Interviewer: How does a small protein grip an exposed strand edge flanked by greasy side chains and arginines? That is the problem posed by UPF0336 protein H0V13_00105 from Propionibacteriales.

The target sequence is: MPVDPDLAGREFPPTAAYDVSRSQIAAFATAIGDTDPVHHDVDAARAAGHADVVAPVTYPIVVAFRAMRALLEDPEVGIDLRHVIHADQRFESLRPVWAGDSLTARLGVESLRSMGGSDIIATRTELTGSDGELVCTAYAKLAHTPSEPT

The starting 64-residue minibinder is: MTLTAKEVREMGENIDFEELREYLLEQMGLDPEEDFVLIVIDHGNRILVYAFFGNEIVAVLIIR

Computed backbone of the complex, before any changes:
Amino acid sequence: MPVDPDLAGREFPPTAAYDVSRSQIAAFATAIGDTDPVHHDVDAARAAGHADVVAPVTYPIVVAFRAMRALLEDPEVGIDLRHVIHADQRFESLRPVWAGDSLTARLGVESLRSMGGSDIIATRTELTGSDGELVCTAYAKLAHTPSEPT
Amino acid sequence: MTLTAKEVREMGENIDFEELREYLLEQMGLDPEEDFVLIVIDHGNRILVYAFFGNEIVAVLIIR
């Protein structure tokens, strides 16, 4: 199914609040081999100047991807998950994510471009705390390659 | 054959996304016919690949 050609500029509803826990941060850090005590030990994190256990810099993907699913799973958009990859993923953080944060994410499509038989979808996702302040902006480029039906 | 981080970047630059997705899933032991979504994050000295099934990260691959 071809990707909706009117995607560029589309905004998606914000996600439900995602509550960040110490155990979620620790599990994420362990999965990527990051043993820094600031991700695991609240006393170490506070000694380093943080409010609580700090998430690794790539942790925002957990929250941002929840917003991305609105795009990926919308039948009107036309993405087949077996033919998509996030080929470029970056973060611009105003502060770290800490245990105790309650984050919402809002996805917007910045552009849609066809290249070499693939659709390249550039997105911007804003993660905000419970007070409405911006914490992090996630930028992604998704590559979707249409294929024949089964 | 195992690709280096440079070779993975080159596949992305050459717009060979289907081959890249299939390669990465095979390295993680995941079936490319399932609805896994890969997130490729370039950290300069290494590439981190996260495989999502639904909202859950089910595998992480580190490429140097």
């Amino acid at each position: 199914m071809p990707v909706d050609p009117d995607l560029a500029g589309r905004e998606f509803p914000p996600t439900a609040a995602y509550d960040v826990s110490r155990s979620q941060i620790a599990a994420f850090a362990t999965a990527i081999g990051d043993t820094d005590p600031v991700h695991h030990d609240v006393d170490a994190a506070r000694a380093a100047g943080h409010a609580d256990v700090v998430a690794p810099v790539t942790y925002p993907i957990v929250v941002a991807f929840r917003a991305m699913r609105a795009l990926l799973e919308d039948p009107e958009v036309g993405i087949d998950l077996r033919h998509v990859i996030h080929a470029d993923q970056r973060f611009e953080s105003l502060r770290p994510v800490w245990a105790g944060d309650s984050l919402t994410a809002r996805l917007g499509v910045e552009s849609l471009r066809s290249m070499g038989g693939s659709d390249i979808i550039a997105t911007r996702t804003e993660l905000t705390g419970s007070d409405g302040e911006l914490v992090c902006t996630a930028y992604a480029k998704l590559a979707h390659t249409p294929s024949e039906p089964t | 054959m195992t690709l280096t981080a440079k070779e993975v970047r080159e596949m992305g630059e050459n717009i060979d996304f289907e081959e890249l997705r299939e390669y990465l899933l095979e390295q993680m032991g995941l079936d490319p016919e399932e609805d896994f979504v890969l997130i490729v994050i370039d950290h300069g000295n290494r590439i981190l690949v996260y495989a999502f099934f639904g909202n859950e990260i089910v595998a992480v691959l580190i490429i140097r």

Designer: The binder pairs its first strand with target His86, while its second helix and its sheet cover the flanks. Every structure and outcome here is computed by a prediction model, not measured in an assay. Each mutant is compared with the parent sequence, the best design so far.

Interviewer: Binder Arg21 hydrogen-bonds to the backbone of target Arg82. Will binding be looser with glutamate in its place?

Designer: Yes, it is predicted to be looser. Glutamate only grazes target residues 82 to 85, probably because it cannot donate that hydrogen bond.

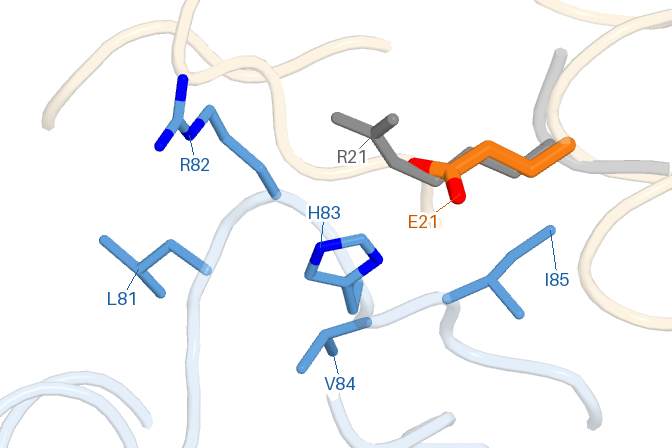
Glutamate (orange) in place of Arg21 (gray), with target Leu81 through Ile85 in blue. These views use one predicted model apiece and draw its polar contacts as dashes; the text follows the consensus of the predictions, so the two can differ.

Interviewer: Leu38, on the pairing strand, rests against target Ile85. Does phenylalanine in its place bind less well?

Designer: Yes, less well in the model. Backbone pairing survives, but the Ile85 contact goes, and binder Phe17 loses target Ser118 and Ile120. The ring may crowd the neighboring helix.

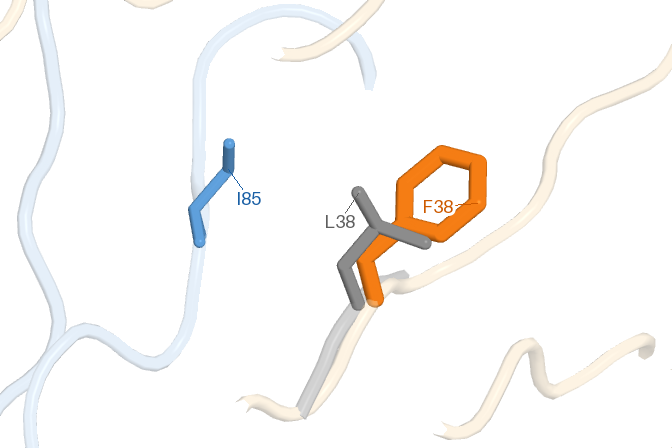
Phenylalanine in place of Leu38, beside target Ile85.

Interviewer: Rank valine in place of Ile39, threonine in place of Tyr50 and aspartate in place of Gly54, together. On the target, the isoleucine touches Ile61, Phe65, His86 and Gln89; the tyrosine, Phe28, Ile32 and Thr58; the glycine, Arg69.

Designer: Mutant and parent look equivalent in prediction. Thr50 makes no lasting contact, but Val39 keeps its partners, Asp54 forms a salt bridge with target Arg69, and binder Leu48 and Val60 reach target Ile32. Gains may offset losses.

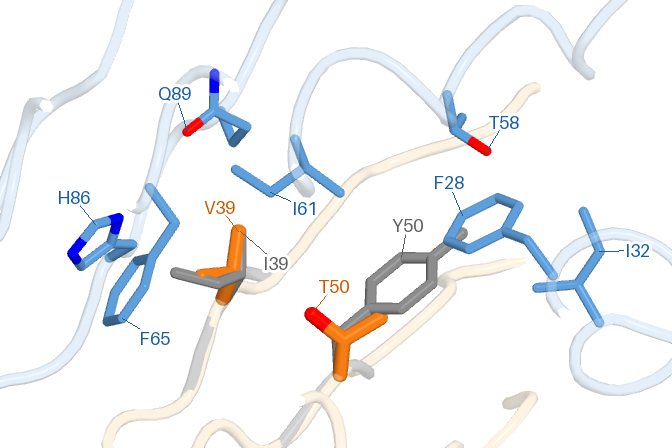
Valine in place of Ile39 and threonine in place of Tyr50, with target Phe28, Ile32, Ile61 and Phe65.

Interviewer: Binder Val37 sits against target Phe65, Leu72 and Val84. Is leucine in its place a downgrade?

Designer: Yes, a large predicted downgrade. No reliable bound arrangement emerges, so contacts cannot explain it. Leucine's branching may fit poorly here.

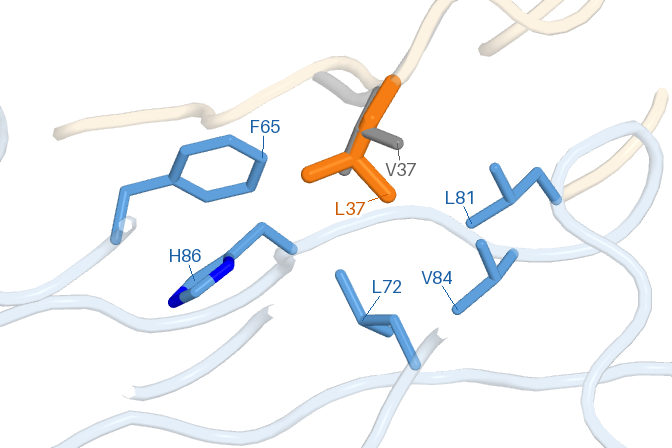
Leucine in place of Val37, with target Phe65, Leu72 and Val84.

Interviewer: Will the grip loosen with leucine in place of Ile39, which meets target Ile61, Phe65, His86 and Gln89?

Designer: Yes, the modelled grip loosens. Leucine loses Gln89, and binder Phe52 loses target Ile61. Since valine was tolerated alongside other changes, this strand position may prefer branching next to the backbone.

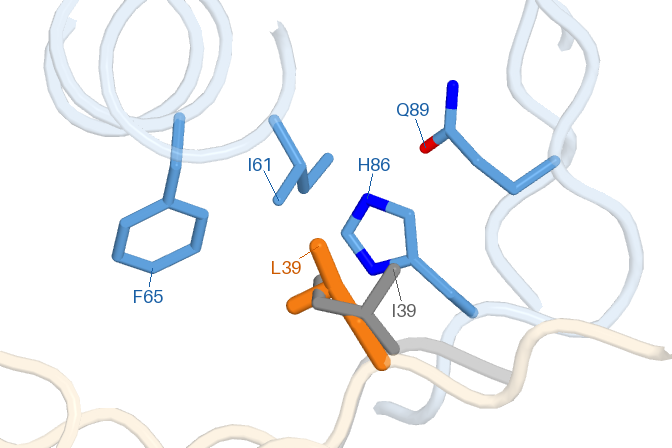
Leucine in place of Ile39, with target Ile61, Phe65, His86 and Gln89.

Interviewer: Does tyrosine in place of Val37, facing target Phe65, Leu72 and Val84, bind less well?

Designer: No, it is predicted to bind better, and it joins the parent sequence. Tyrosine keeps those partners and adds packing and a hydrogen bond with target His86. A flat ring with a polar tip apparently offers what leucine cannot.

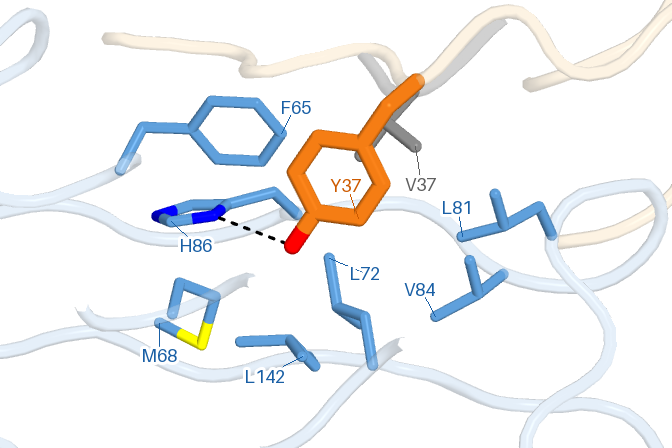
Tyrosine in place of Val37, with target Phe65, Leu72, Val84 and His86.

Interviewer: Binder Ile39 now touches target Ile61, Phe65 and His86. Which binds more strongly, the parent or a mutant with glutamate there?

Designer: The parent, by a wide computed margin. The mutant finds no convincing placement, plausibly because burying a charge against hydrophobic residues is costly.

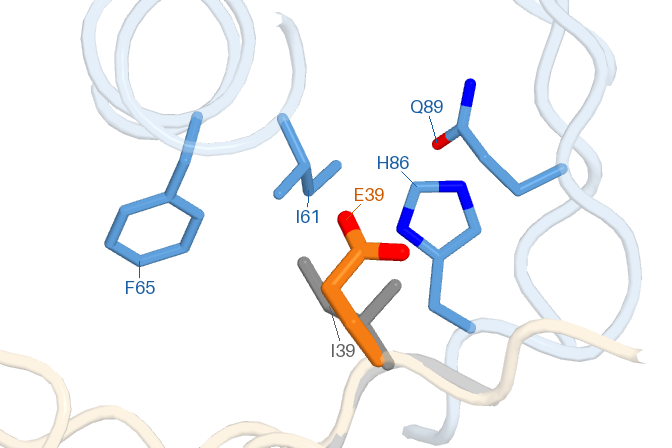
Glutamate in place of Ile39, with target Ile61, Phe65 and His86.

Interviewer: Take threonine in place of Glu18, tryptophan in place of Arg21 and glutamine in place of Ile39. The first two originals hydrogen-bond to target His83 and Arg82; the third covers that hydrophobic patch. A downgrade?

Designer: Yes, a severe one in prediction, with no dependable complex. Lost hydrogen bonds and a buried polar group could both contribute.

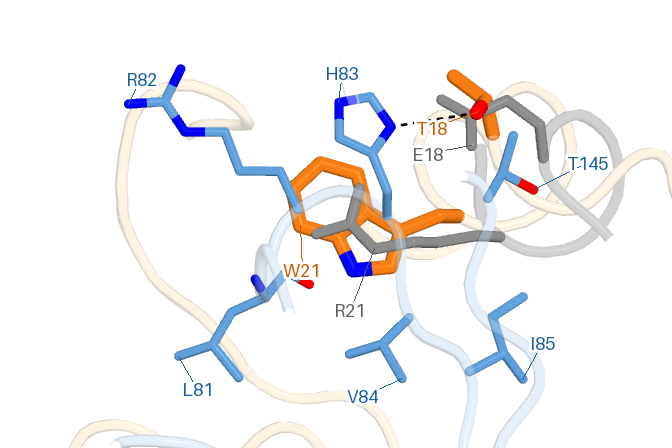
Tryptophan in place of Arg21 and threonine in place of Glu18, with target Arg82, His83 and Ile85.

Interviewer: Will binding weaken with tyrosine in place of Phe17, aspartate in place of Glu18 and tyrosine in place of Leu38? The originals contact, respectively, the target's pocket around Ile120, its His83, and its Ile85 and His86.

Designer: Yes, it is expected to weaken. Tyr17 keeps only target Ile85 and Ala143, while Asp18 and Tyr38 lose their hydrogen bonds. The strand pairing seems disturbed, though no single change can be blamed.

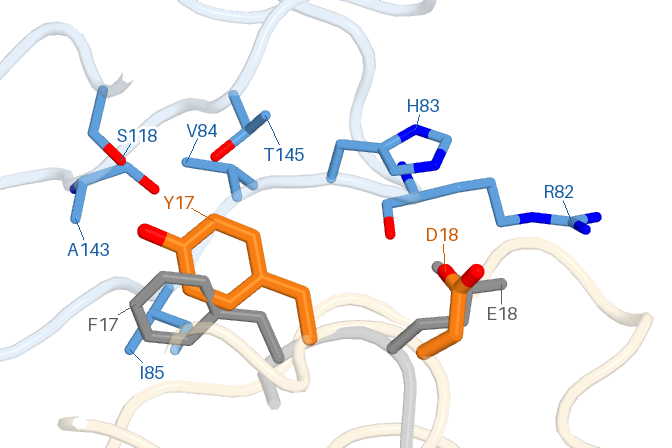
Tyrosine in place of Phe17 and aspartate in place of Glu18, with the old binder overlaid on the new pose near target His83, Ile85 and Ala143.

Interviewer: Consider lysine in place of Thr2, leucine in place of Gly12 and isoleucine in place of Tyr50. Only the tyrosine has steady partners, target Phe28, Ile32 and Thr58. Does this mutant bind less well?

Designer: No, it binds far better in the model, and all three changes carry forward. Leu12 reaches target Ala87, Ile50 keeps target Phe28, and binder Val60 gains target Ile32; Lys2 has no regular partner. Added hydrophobic contact may explain it, but the credit cannot be divided.

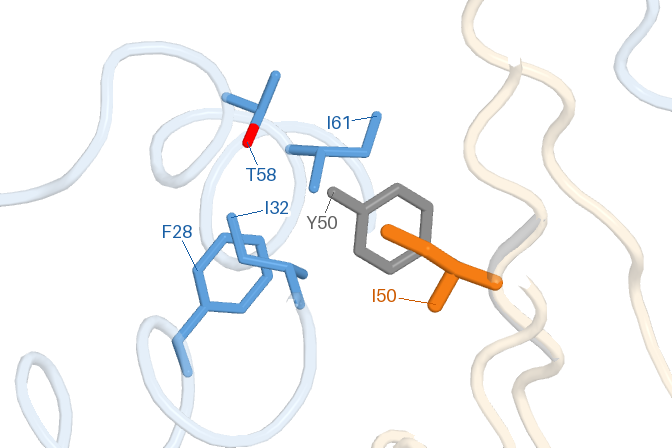
Isoleucine in place of Tyr50, with target Phe28, Ile32 and Thr58.

Interviewer: Rank methionine in place of Phe17, serine in place of Glu18 and valine in place of Leu48. The originals meet the target's Ile120 pocket, its His83 and Thr145, and its Ile32.

Designer: The parent is predicted to be much stronger. Met17 retains only target Ile85 and Ala143, Ser18 loses its partners, and Val48 just brushes target Ile32. The smaller side chains probably fall short.

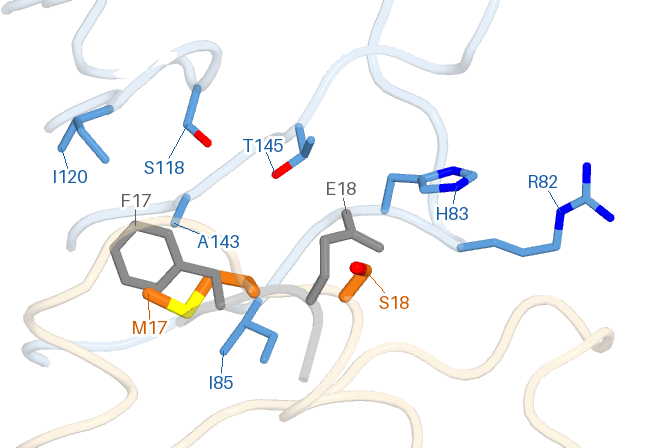
Methionine in place of Phe17 and serine in place of Glu18, with target His83, Ile85 and Ile120.

Interviewer: Binder loop residue Asn55 lies against target Arg66 and hydrogen-bonds to target Arg69. Is aspartate in its place a step down?

Designer: No, the prediction is essentially a sideways move, so asparagine stays. Aspartate forms salt bridges with both arginines, but the cost of shedding water may cancel the benefit.

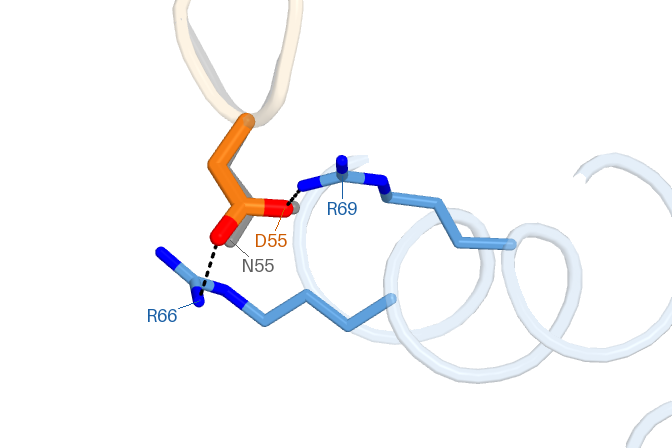
Aspartate in place of Asn55, with target Arg66 and Arg69.

Interviewer: Will the hold slacken with glycine in place of Ile15, a loop residue touching target Met115?

Designer: No, the computed hold tightens, and glycine enters the parent sequence. It hardly reaches Met115, but binder Phe17 now does, and binder Arg21 adds a hydrogen bond to the backbone of target Val84. A more flexible loop may let the helix settle.

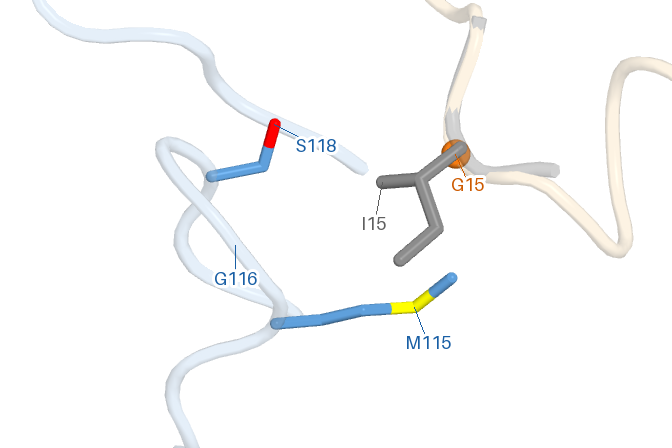
Glycine in place of Ile15, with target Met115, Gly116 and Ser118.

Interviewer: What about leucine in place of Phe17, aspartate in place of Glu34 and leucine in place of Ile39? The ring fills its pocket, the glutamate skims target Arg82, and the isoleucine meets target Ile61, Phe65 and His86. Is binding poorer?

Designer: Yes, much poorer in prediction. Leu17 loses target Met115, Ser118 and Ile120, Leu39 loses target Phe65, and Asp34 remains peripheral. Leucine at 39 was already unfavorable alone, and the emptier pocket probably adds to that.

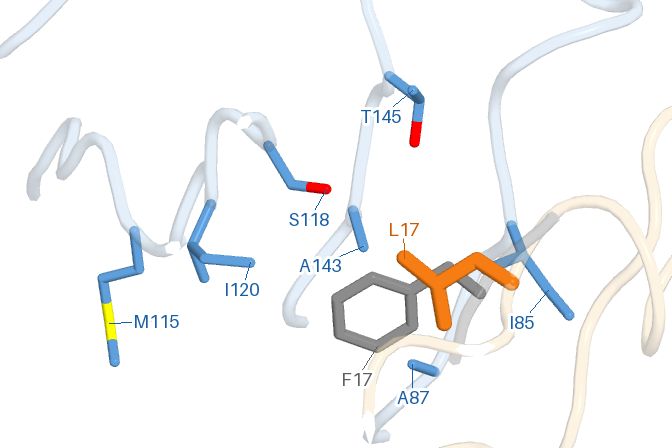
Leucine in place of Phe17, with target Ile85, Met115, Ile120 and Ala143.

Interviewer: Rank asparagine in place of Phe36, arginine in place of Leu48 and aspartate in place of Asn55. The originals graze target Leu81, touch target Ile32, and engage target Arg66 and Arg69.

Designer: Neither mutant nor parent is predicted stronger. Asn36 stays marginal, Arg48 keeps target Ile32 and hydrogen-bonds to its backbone, and Asp55 bridges both target arginines. These positions may be exposed enough to accept polar groups.

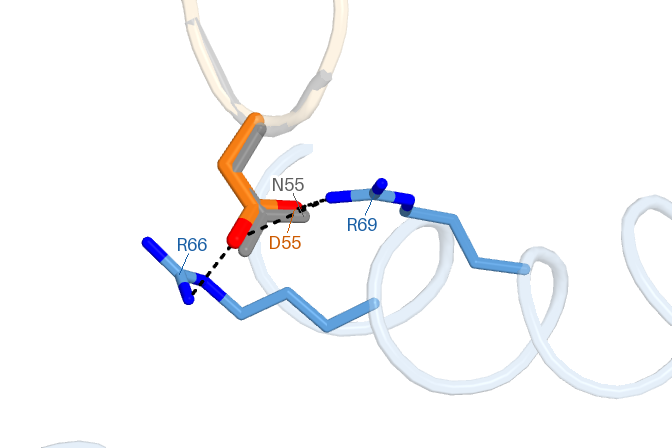
Aspartate in place of Asn55 in the combined mutant, with target Arg66 and Arg69.

Interviewer: Is histidine in place of Glu18, which touches target Thr145 and hydrogen-bonds to target His83, a downgrade?

Designer: No, it is about level in the model. Histidine loses the hydrogen bond but lies against both residues, suggesting that covering them matters more than charge.

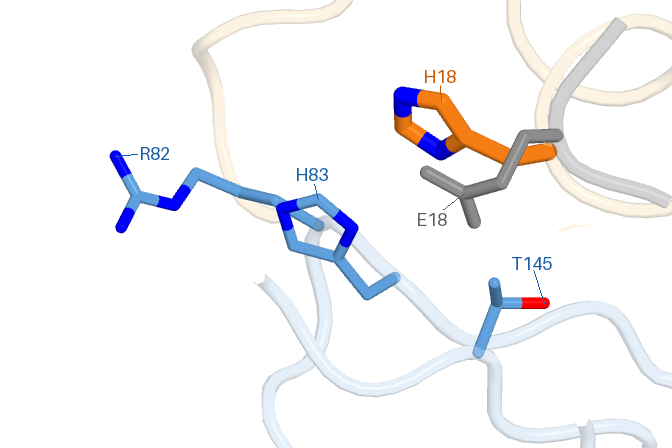
Histidine in place of Glu18, with target Arg82, His83 and Thr145.

Interviewer: Glu13, in the binder's first helix, scarcely reaches target Met115. Will tryptophan in its place loosen binding?

Designer: No, predicted binding is equally tight. Tryptophan also scarcely reaches it, so the extra bulk likely goes unused.

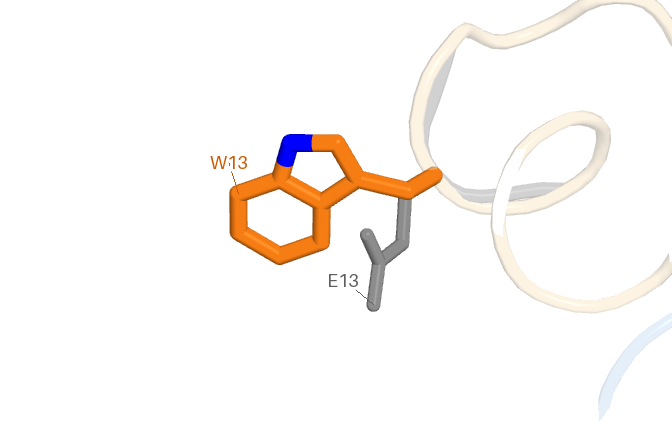
Tryptophan in place of Glu13, with no target residue near enough to draw.

Interviewer: Take alanine in place of Phe17, arginine in place of Glu18 and aspartate in place of Glu34. The originals fill the target's Ile120 pocket, cover its His83 and Thr145, and skim its Arg82. Does this bind less well?

Designer: Yes, far less well by prediction. Ala17 keeps only target Ile85 and Ala143, Arg18 only target His83, and Asp34 stays marginal. Every mutant lacking Phe17 fares worse, which implicates the ring, although none changes it alone.

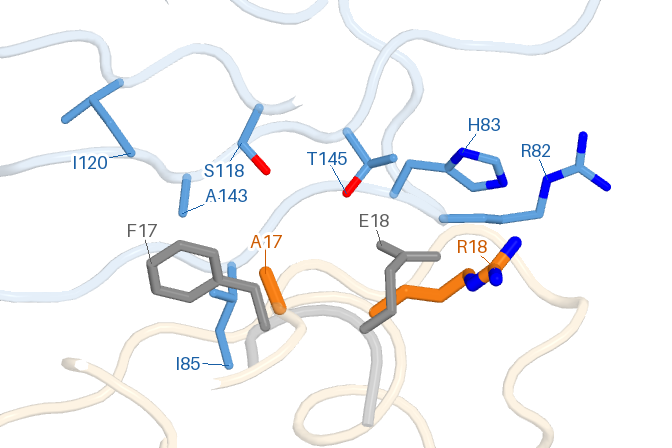
Alanine in place of Phe17 and arginine in place of Glu18, with target His83, Ile85 and Ile120.

Interviewer: Which is stronger, the parent or serine in place of Asp35, a loop residue against target Leu81?

Designer: Neither; their modelled binding looks equivalent. Serine keeps that contact, which apparently needs no charge.

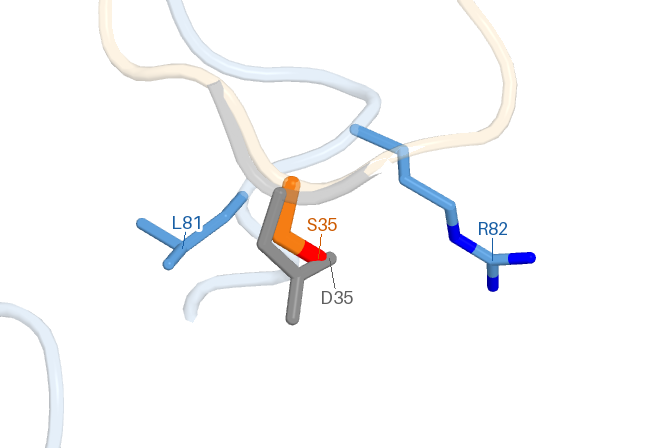
Serine in place of Asp35, with target Leu81 and Arg82.

Interviewer: Which design ranks highest overall?

Designer: The one carrying Lys2, Leu12, Gly15, Tyr37 and Ile50. It has a confidently modelled interface and is predicted to bind far better than the start.

Its sequence is: MKLTAKEVREMLENGDFEELREYLLEQMGLDPEEDFYLIVIDHGNRILVIAFFGNEIVAVLIIR

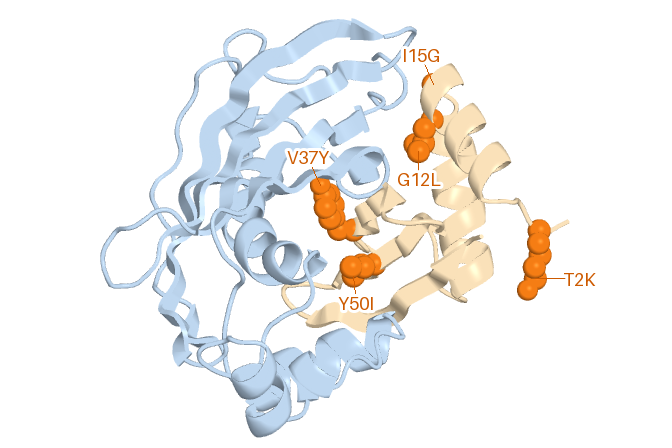
The final complex, with the target pale blue, the binder pale orange and side chains that differ from the start as orange spheres.

Interviewer: So what does this target want from a binder?

Designer: The predictions favor a strand paired with target His86 through binder Leu38 and Val40, with tyrosine at 37 and a hydrophobic, beta-branched residue at 39 facing target Phe65. On the second helix, they favor phenylalanine at 17 for the pocket, glutamate or histidine at 18, and arginine at 21 to bond with the target backbone. Flexible Gly15 helps, as do hydrophobic Leu12 and Ile50 when taken as a set with Lys2.

They disfavor leucine at 37 or 39, glutamate at 21 or 39, aromatic rings at 38 and, probably, replacing Phe17. Extra salt bridges to target Arg66 and Arg69 are tolerated but bring no predicted gain.